Nanobody substitutions against an Acinetobacter DUF2158 domain-containing protein

Target, a DUF2158 domain-containing protein from Acinetobacter (possibly a single domain of it): MGIQAEVSFQPGDVVKLKSGGVKMTVSHQTSADSYFCVWFNKNDDLQSTTVKVNVLEACKEPERSQAAPLKTQHSW

Starting nanobody, numbered sequentially along the chain: QVQLVESGGGLVQAGGSLRLSCAASGSISSHYYVGWYRQAPGKQRELVATILLGTIITYADSVKGRFTISRDNAKNTVYLQMNSLKPEDTAVYYCRHTDFLEHYMEDYWGQGTQVTVSS

Predicted complex (target, then binder):
Amino acid sequence: MGIQAEVSFQPGDVVKLKSGGVKMTVSHQTSADSYFCVWFNKNDDLQSTTVKVNVLEACKEPERSQAAPLKTQHSW
Amino acid sequence: QVQLVESGGGLVQAGGSLRLSCAASGSISSHYYVGWYRQAPGKQRELVATILLGTIITYADSVKGRFTISRDNAKNTVYLQMNSLKPEDTAVYYCRHTDFLEHYMEDYWGQGTQVTVSS
Repeated sequence: MGIQAEVSFQPGDVVKLKSGGVKMTVSHQTSADSYFCVWFNKNDDLQSTTVKVNVLEACKEPERSQAAPLKTQHSW
Repeated sequence: QVQLVESGGGLVQAGGSLRLSCAASGSISSHYYVGWYRQAPGKQRELVATILLGTIITYADSVKGRFTISRDNAKNTVYLQMNSLKPEDTAVYYCRHTDFLEHYMEDYWGQGTQVTVSS
């Protein structure tokens, strides 16, 4: 109870289940301990799920730009 | 109930520019996905440009550097600036808006606007 008060996510954060799986983007908090997350499957279909914060981990590790041809570096 | 009003399509010469607009009336979610898709005759509909949660922008490889997606949050309107247009950009362009609610998504599509690029 309250243990996870220091663990929170923001819209746009990239996360995955601690057990592995697809990377998801956090949309918003749905309850005290849960987040609505979205991702695209291989067919470019938008998917969503609501998951508890304690089963998520951040995927913010900087990688070498391995994302092959995606160049989405436009500033706002 | 969200309604999408698309505008800005038309006929343009190769190398020209068009700006598509997609105004969402009645949208209430601050958490959303917006995308532009296109479908040419005899081809599958393809993703062109997206904004996820207002900040995550993605482009199809075929339009990178030529198209720019943007949103005016105050007007709840999404734009697609299309520059350096080519005949292969000829298609019906569709606006998609997906609201992220507590436990599900509500998905809305425009009726499409024709873009024709002549040589």

All structures and binding outcomes here were computed, and none was measured in an experiment.

1. R96->H + T98->L + F100->N was predicted to bind far worse than the starting design, which remained the reference. All three positions lay in CDR3. In the reference, R96 grazed target L46, T98 rested against it, and F100 sat on a hydrophobic patch formed by target F36, V38 and L46. The mutant could not be placed reliably on the target, so its contacts were unknown. Trading a phenyl ring for a small polar amide plausibly left that patch uncovered, although the other two substitutions may have contributed.

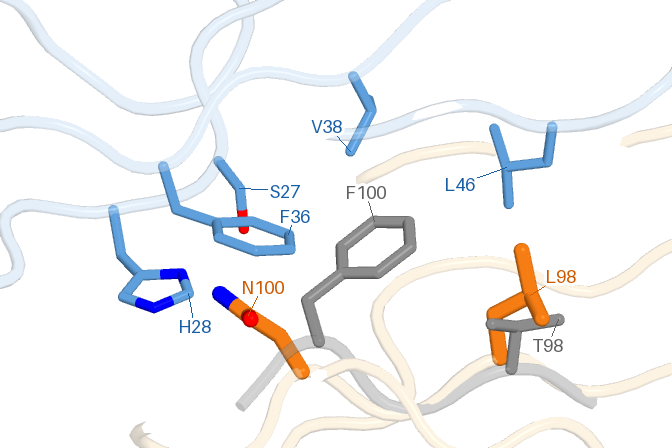
F100->N and T98->L are overlaid on the reference pose near target F36, V38 and L46, with old side chains in gray, new ones in orange and target residues in blue. Only one of the repeated predictions is pictured each time, with dashes for its possible hydrogen bonds; the text goes by what most predictions agree on, which may be fewer bonds.

2. T58->N scored about level with the reference and was not kept. Neither threonine nor asparagine at this CDR2 position made a lasting contact with the target. The nanobody settled somewhat differently and its L52 lost touch with target V38, at no clear predicted cost.

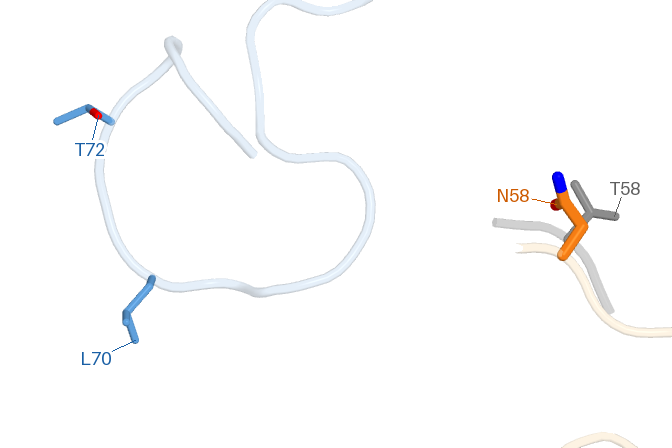
T58->N is shown with target L70 and T72.

3. D107->S was superior by the score and became the reference. This CDR3 residue had no consistent contact with the target as either aspartate or serine, so the contacts did not explain the gain. Removing a negative charge may have altered the loop's conformation or its electrostatic surroundings.

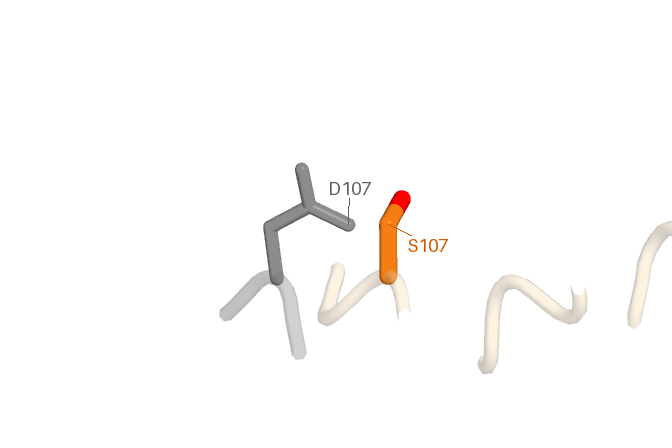
D107->S is shown alone, with no target residue near enough to be drawn.

4. E102->L was expected to help binding and was carried forward alongside S107. In CDR3, E102 had formed a backbone hydrogen bond to target H28. L102 preserved that bond and added packing against target T30. A main-chain bond can survive a change of side chain, so the gain probably came from leucine offering a compact nonpolar surface to the threonine, where glutamate had offered a charge that is costly to bury.

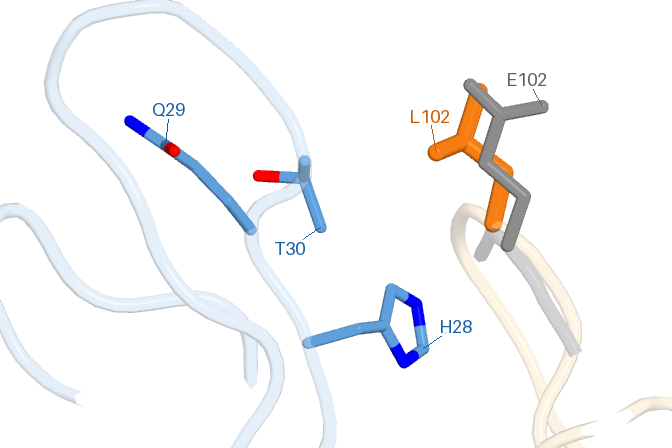
E102->L is shown beside target H28, Q29 and T30.

5. L53->R + T58->D + F100->Y was far inferior by the score, and the reference stood. In CDR2, L53 had leaned on target S27, while T58 made no regular contact. F100 of CDR3 had touched target S27 as well as F36, V38 and L46. No dependable binding arrangement emerged for the mutant. Tyrosine retains the ring but adds a hydroxyl that needs a polar partner, and arginine puts a long charged chain where a leucine had fitted. Either could have disturbed the interface, but their effects were not separated from each other or from that of the aspartate.

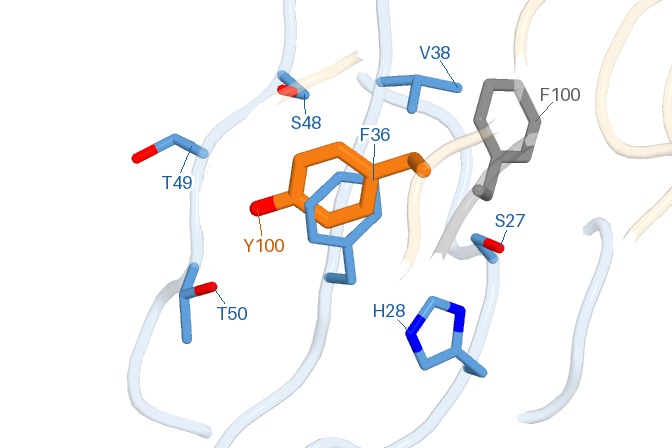
F100->Y is superimposed on the reference pose among target S27, F36, V38 and S48.

6. F100->W was predicted to bind much worse and was discarded. The phenylalanine had nestled among target S27, F36, V38 and L46, whereas with tryptophan the position of the whole nanobody became uncertain. Because this substitution came alone, the loss could be assigned to position 100. Tryptophan is also aromatic and largely hydrophobic, which suggested that the site required the particular size and shape of a phenyl ring.

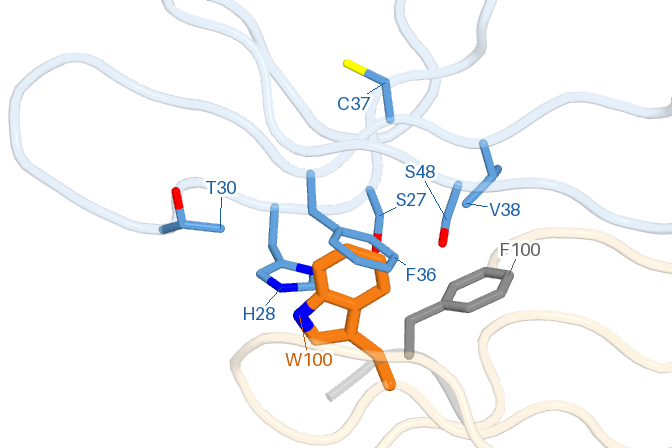
F100->W is laid over the reference pose, surrounded by target S27, H28, F36 and V38.

7. H31->Q + L52->S + F100->K was expected to hurt binding severely, leaving the reference unchanged. In the reference model, H31 of CDR1 lay against target H28, L52 of CDR2 lay against target T25, and F100 occupied its usual patch. The mutant yielded no trustworthy complex. Lysine would bring a charge to a mostly nonpolar surface, serine would withdraw most of the leucine's bulk, and glutamine would remove a ring. The result fitted a need for phenylalanine at 100 without singling out that position.

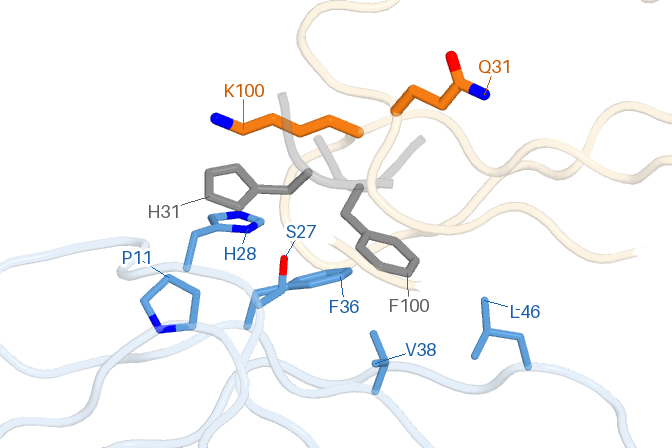
F100->K and H31->Q are overlaid on the reference pose near target S27, H28, F36, V38 and L46.

8. Y59->F made no appreciable difference to predicted binding and was not adopted. This CDR2 position did not engage the target with or without the tyrosine hydroxyl. The binding orientation moved, bringing nanobody I56 against target G12, but the added contact came with no clear benefit.

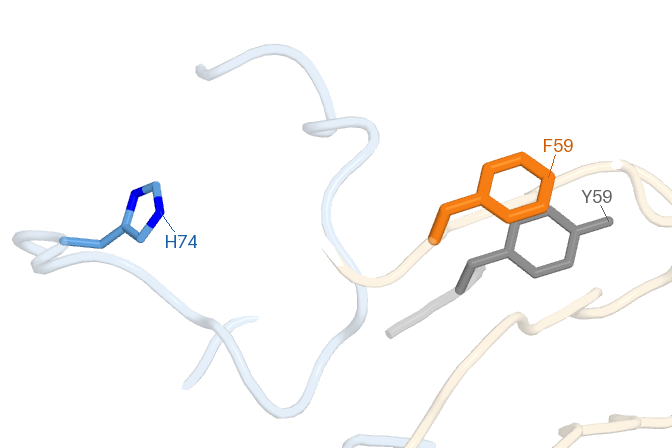
Y59->F is shown with target H74.

9. V34->T + T55->S + T98->V was predicted to bind better, and all three substitutions joined S107 and L102 in the new reference. Position 34 in CDR1 and position 55 in CDR2 had no persistent target contacts before or after. In CDR3, V98 pressed against target L46 just as T98 had. Valine has nearly the shape of threonine, with a methyl in place of the hydroxyl, so it may have been a better match for the leucine. However, the nanobody also repositioned, and the gain could not be assigned to any one substitution.

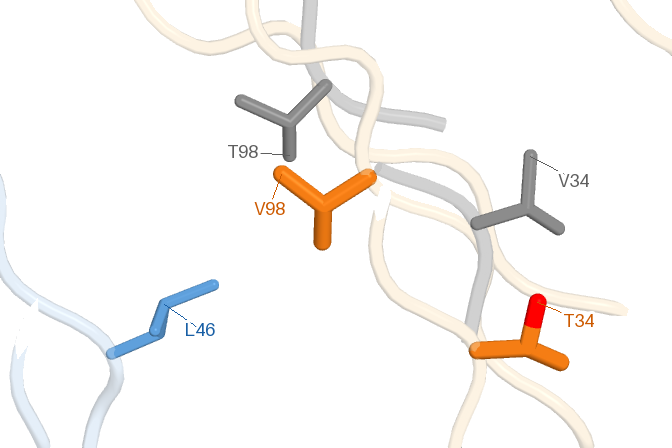
T98->V and V34->T are shown with target L46.

10. Y33->L + L101->I + L102->R fell far below the reference by the score and was dropped. Y33 of CDR1 had covered target F40 and L46. In CDR3, L101 and L102 had both hydrogen-bonded through their backbones to target H28, with L102 also touching target T30. The mutant's placement was too uncertain for contacts to be read. Possible causes included loss of the aromatic ring beside target F40, a beta-branched isoleucine constraining the hydrogen-bonded backbone, and the return of a charge at 102.

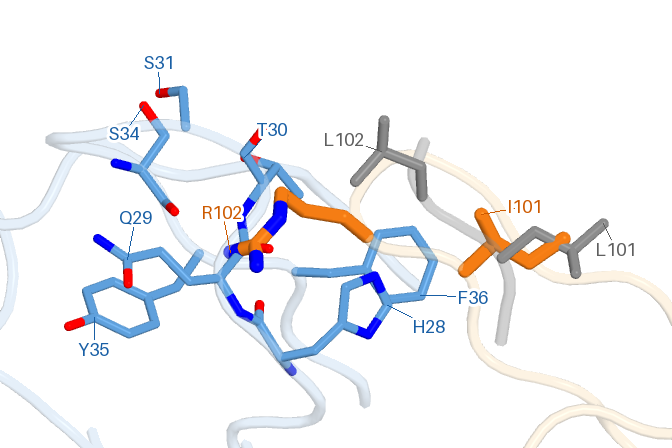
L102->R and L101->I are superimposed on the reference pose beside target H28, Q29, T30 and F36.

11. I56->R left predicted binding essentially unchanged, so isoleucine was retained. I56 of CDR2 had only brushed target G12 and T25. The arginine formed a hydrogen bond to the backbone of target G12, and the nanobody adjusted its seating. A hydrogen bond at the edge of an interface competes with water and restrains a flexible side chain, which may be why it brought no net gain.

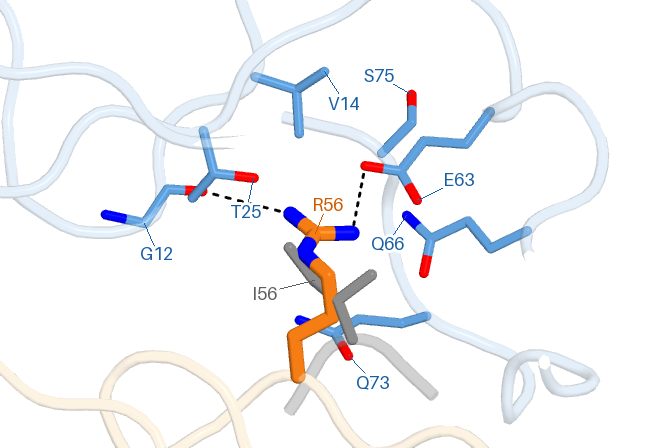
I56->R is shown near target G12, V14 and T25.

12. L52->Y + S55->T + F100->H was expected to bind far worse than the reference and was set aside. L52 of CDR2 had bridged target T25 and V38, S55 had no stable contact, and F100 had filled the site at target S27, F36, V38 and L46. The modelling did not settle on a credible complex. Histidine is smaller and more polar than phenylalanine, and tyrosine may have been too large for the leucine's space. Threonine at 55 seemed the least likely cause, since earlier references had carried it.

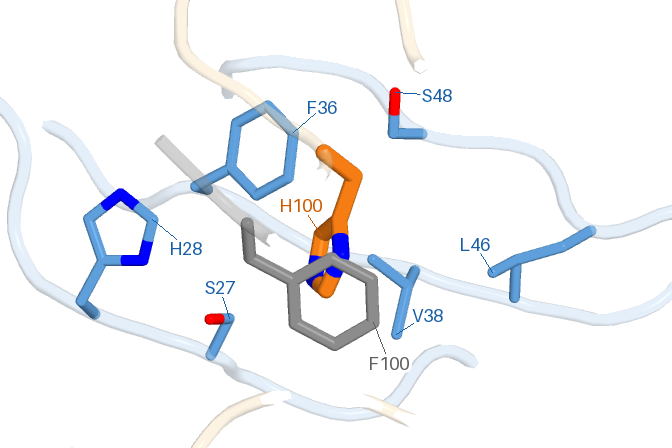
F100->H is laid over the reference pose among target S27, F36, V38 and L46.

13. H31->A + L52->T + T58->Q was also far inferior by the score and was not kept. In this reference, H31 of CDR1 rested on target P11, S27 and H28 and hydrogen-bonded to the backbone of target S27. L52 contacted target T25 and V38, while T58 had no regular partner. The mutant's binding mode could not be established. Alanine and threonine both shortened side chains that had reached the target, so lost packing in CDR1 and CDR2 was a reasonable, though unproven, explanation.

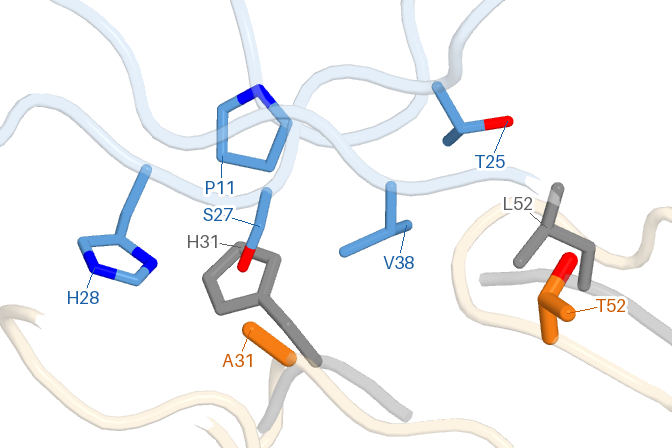
H31->A and L52->T are shown with target P11, T25, S27, H28 and V38.

14. I56->H + T58->G + Y59->D caused a large drop in predicted binding, and the reference was retained. Within CDR2, H56 lay against target G12, which I56 had only skimmed along with target T25. Positions 58 and 59 still had no sustained target contact. The nanobody reoriented, and its framework L47 gained contact with target F40. These contacts did not account for the loss. A flexible glycine next to an aspartate replacing an aromatic residue may have weakened the structure supporting CDR2.

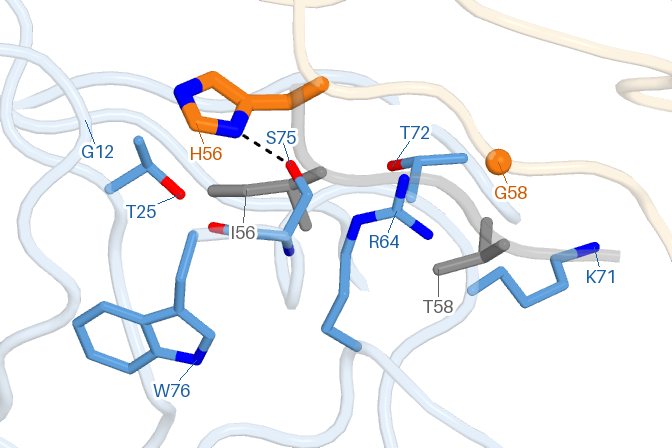
I56->H and T58->G are shown with target residues including G12 and T25.

15. L102->W was predicted to hurt binding greatly, so leucine stayed. Like L102, the tryptophan made the CDR3 backbone hydrogen bond to target H28 and lay against target T30, and the contacts therefore gave no reason for the drop. Taken with the earlier gain over glutamate, the result suggested that this position suited a nonpolar side chain of moderate size and accommodated a broad, rigid indole poorly.

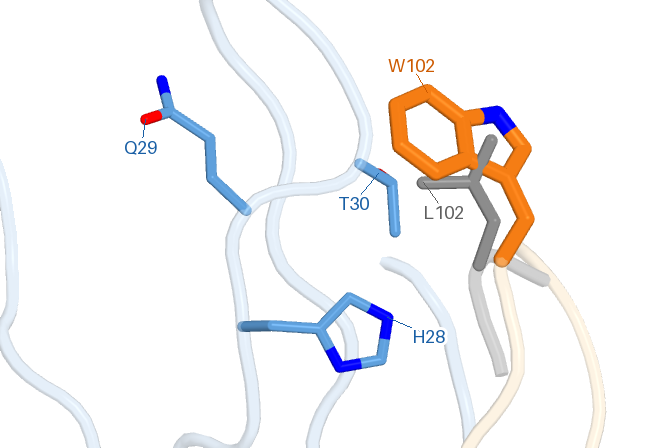
L102->W is shown beside target H28, Q29 and T30.

16. H31->L was much inferior to the reference by the score and was rejected. The CDR1 leucine still touched target H28, but the histidine's contacts with target P11 and S27 disappeared, including the hydrogen bond to the S27 backbone. The nanobody also sat differently. This single substitution showed that position 31 mattered to the prediction, probably because imidazole provides both a flat packing surface and a hydrogen-bonding nitrogen, and leucine has neither.

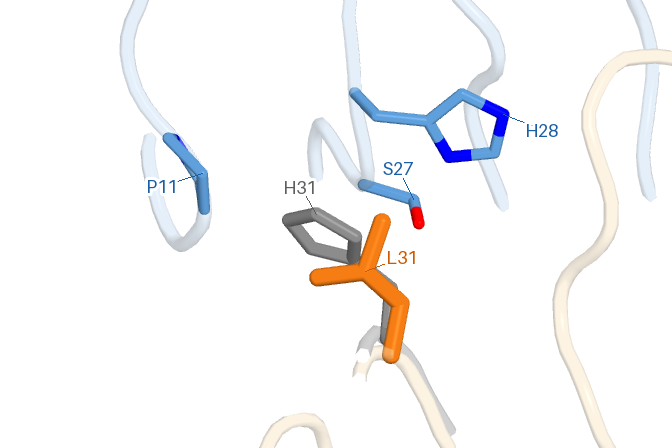
H31->L is shown with target P11, S27 and H28.

17. Y104->F was expected to bind about as well as the reference and was not carried forward. Both rings made only glancing contact with target F36 from CDR3. The hydroxyl appeared to contribute little at this peripheral position.

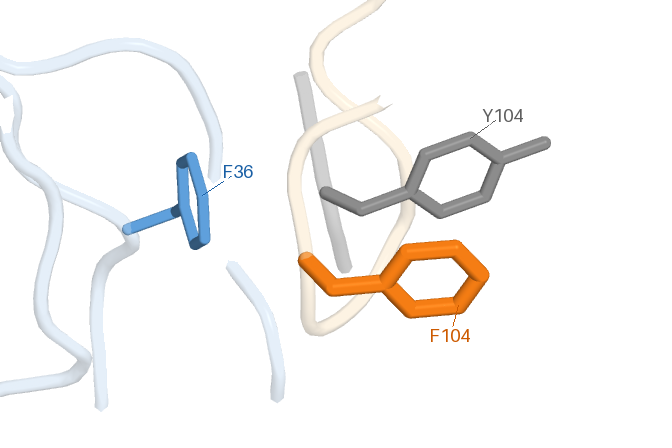
Y104->F is shown next to target F36.

18. H31->G + L53->M + T58->S was predicted to bind far worse and did not replace the reference. G31 lost all of the histidine's contacts with target P11, S27 and H28, and the binding orientation changed. In CDR2, M53 retained the leucine's contacts with target P11 and S27 and also reached target V26, while position 58 remained without a consistent partner. Given the outcome of H31->L, losing the histidine was the likeliest cause, and the effect of methionine alone remained unknown.

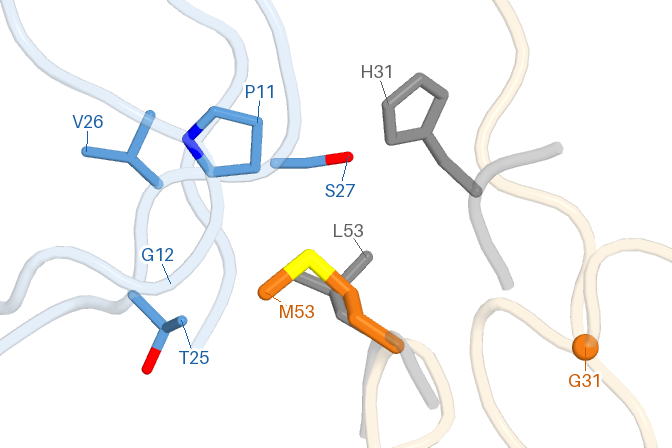
L53->M and H31->G are shown near target P11, V26 and S27, with the reference nanobody laid onto the mutant's pose.

The best design overall was mutant 9, which differed from the start by V34->T + T55->S + T98->V + E102->L + D107->S. It was predicted to bind far better than the starting nanobody, with moderate confidence in the modelled interface.

Final nanobody: QVQLVESGGGLVQAGGSLRLSCAASGSISSHYYTGWYRQAPGKQRELVATILLGSIITYADSVKGRFTISRDNAKNTVYLQMNSLKPEDTAVYYCRHVDFLLHYMESYWGQGTQVTVSS

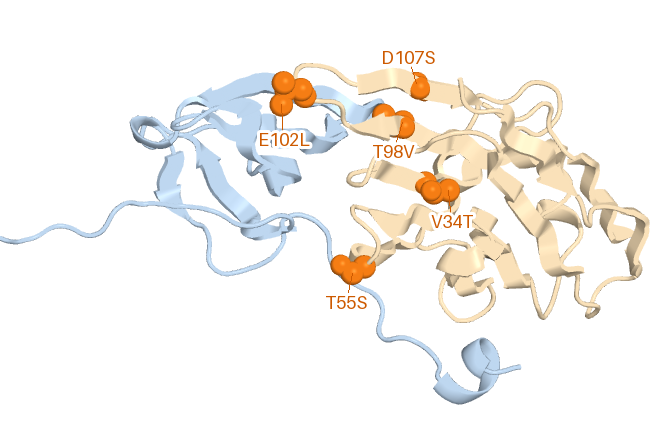
The whole final complex is shown with the target in pale blue, the nanobody in pale orange and the side chains that differ from the start as orange spheres.

The predictions favored a binder that covered the target's hydrophobic strand surface at F36, V38, F40 and L46 with closely fitting side chains. Phenylalanine at nanobody position 100 was central, and every mutant that replaced it fared far worse, although only tryptophan was tested alone. Around it, Y33 met target F40 and L46, V98 met target L46, and L52 met target T25 and V38. M105 spanned target F36 and L46 through S48, and framework L47 touched target D44. These surrounding residues were never varied singly, so the evidence for each was weaker.

Along target S27 to T30, the predictions favored hydrogen bonds combined with compact packing: histidine at 31 bonding to the target S27 backbone, L53 against target P11 and S27, the backbones of 101 and 102 bonding to target H28, and leucine at 102 against target T30. Serine was preferred to aspartate at 107 despite making no lasting contact. Single substitutions at 56, 58, 59 and 104 brought no clear change, even when they added a contact. The changes to avoid, by these predictions, were replacing H31 or F100, putting tryptophan at 102, and altering 56, 58 and 59 together as in mutant 14.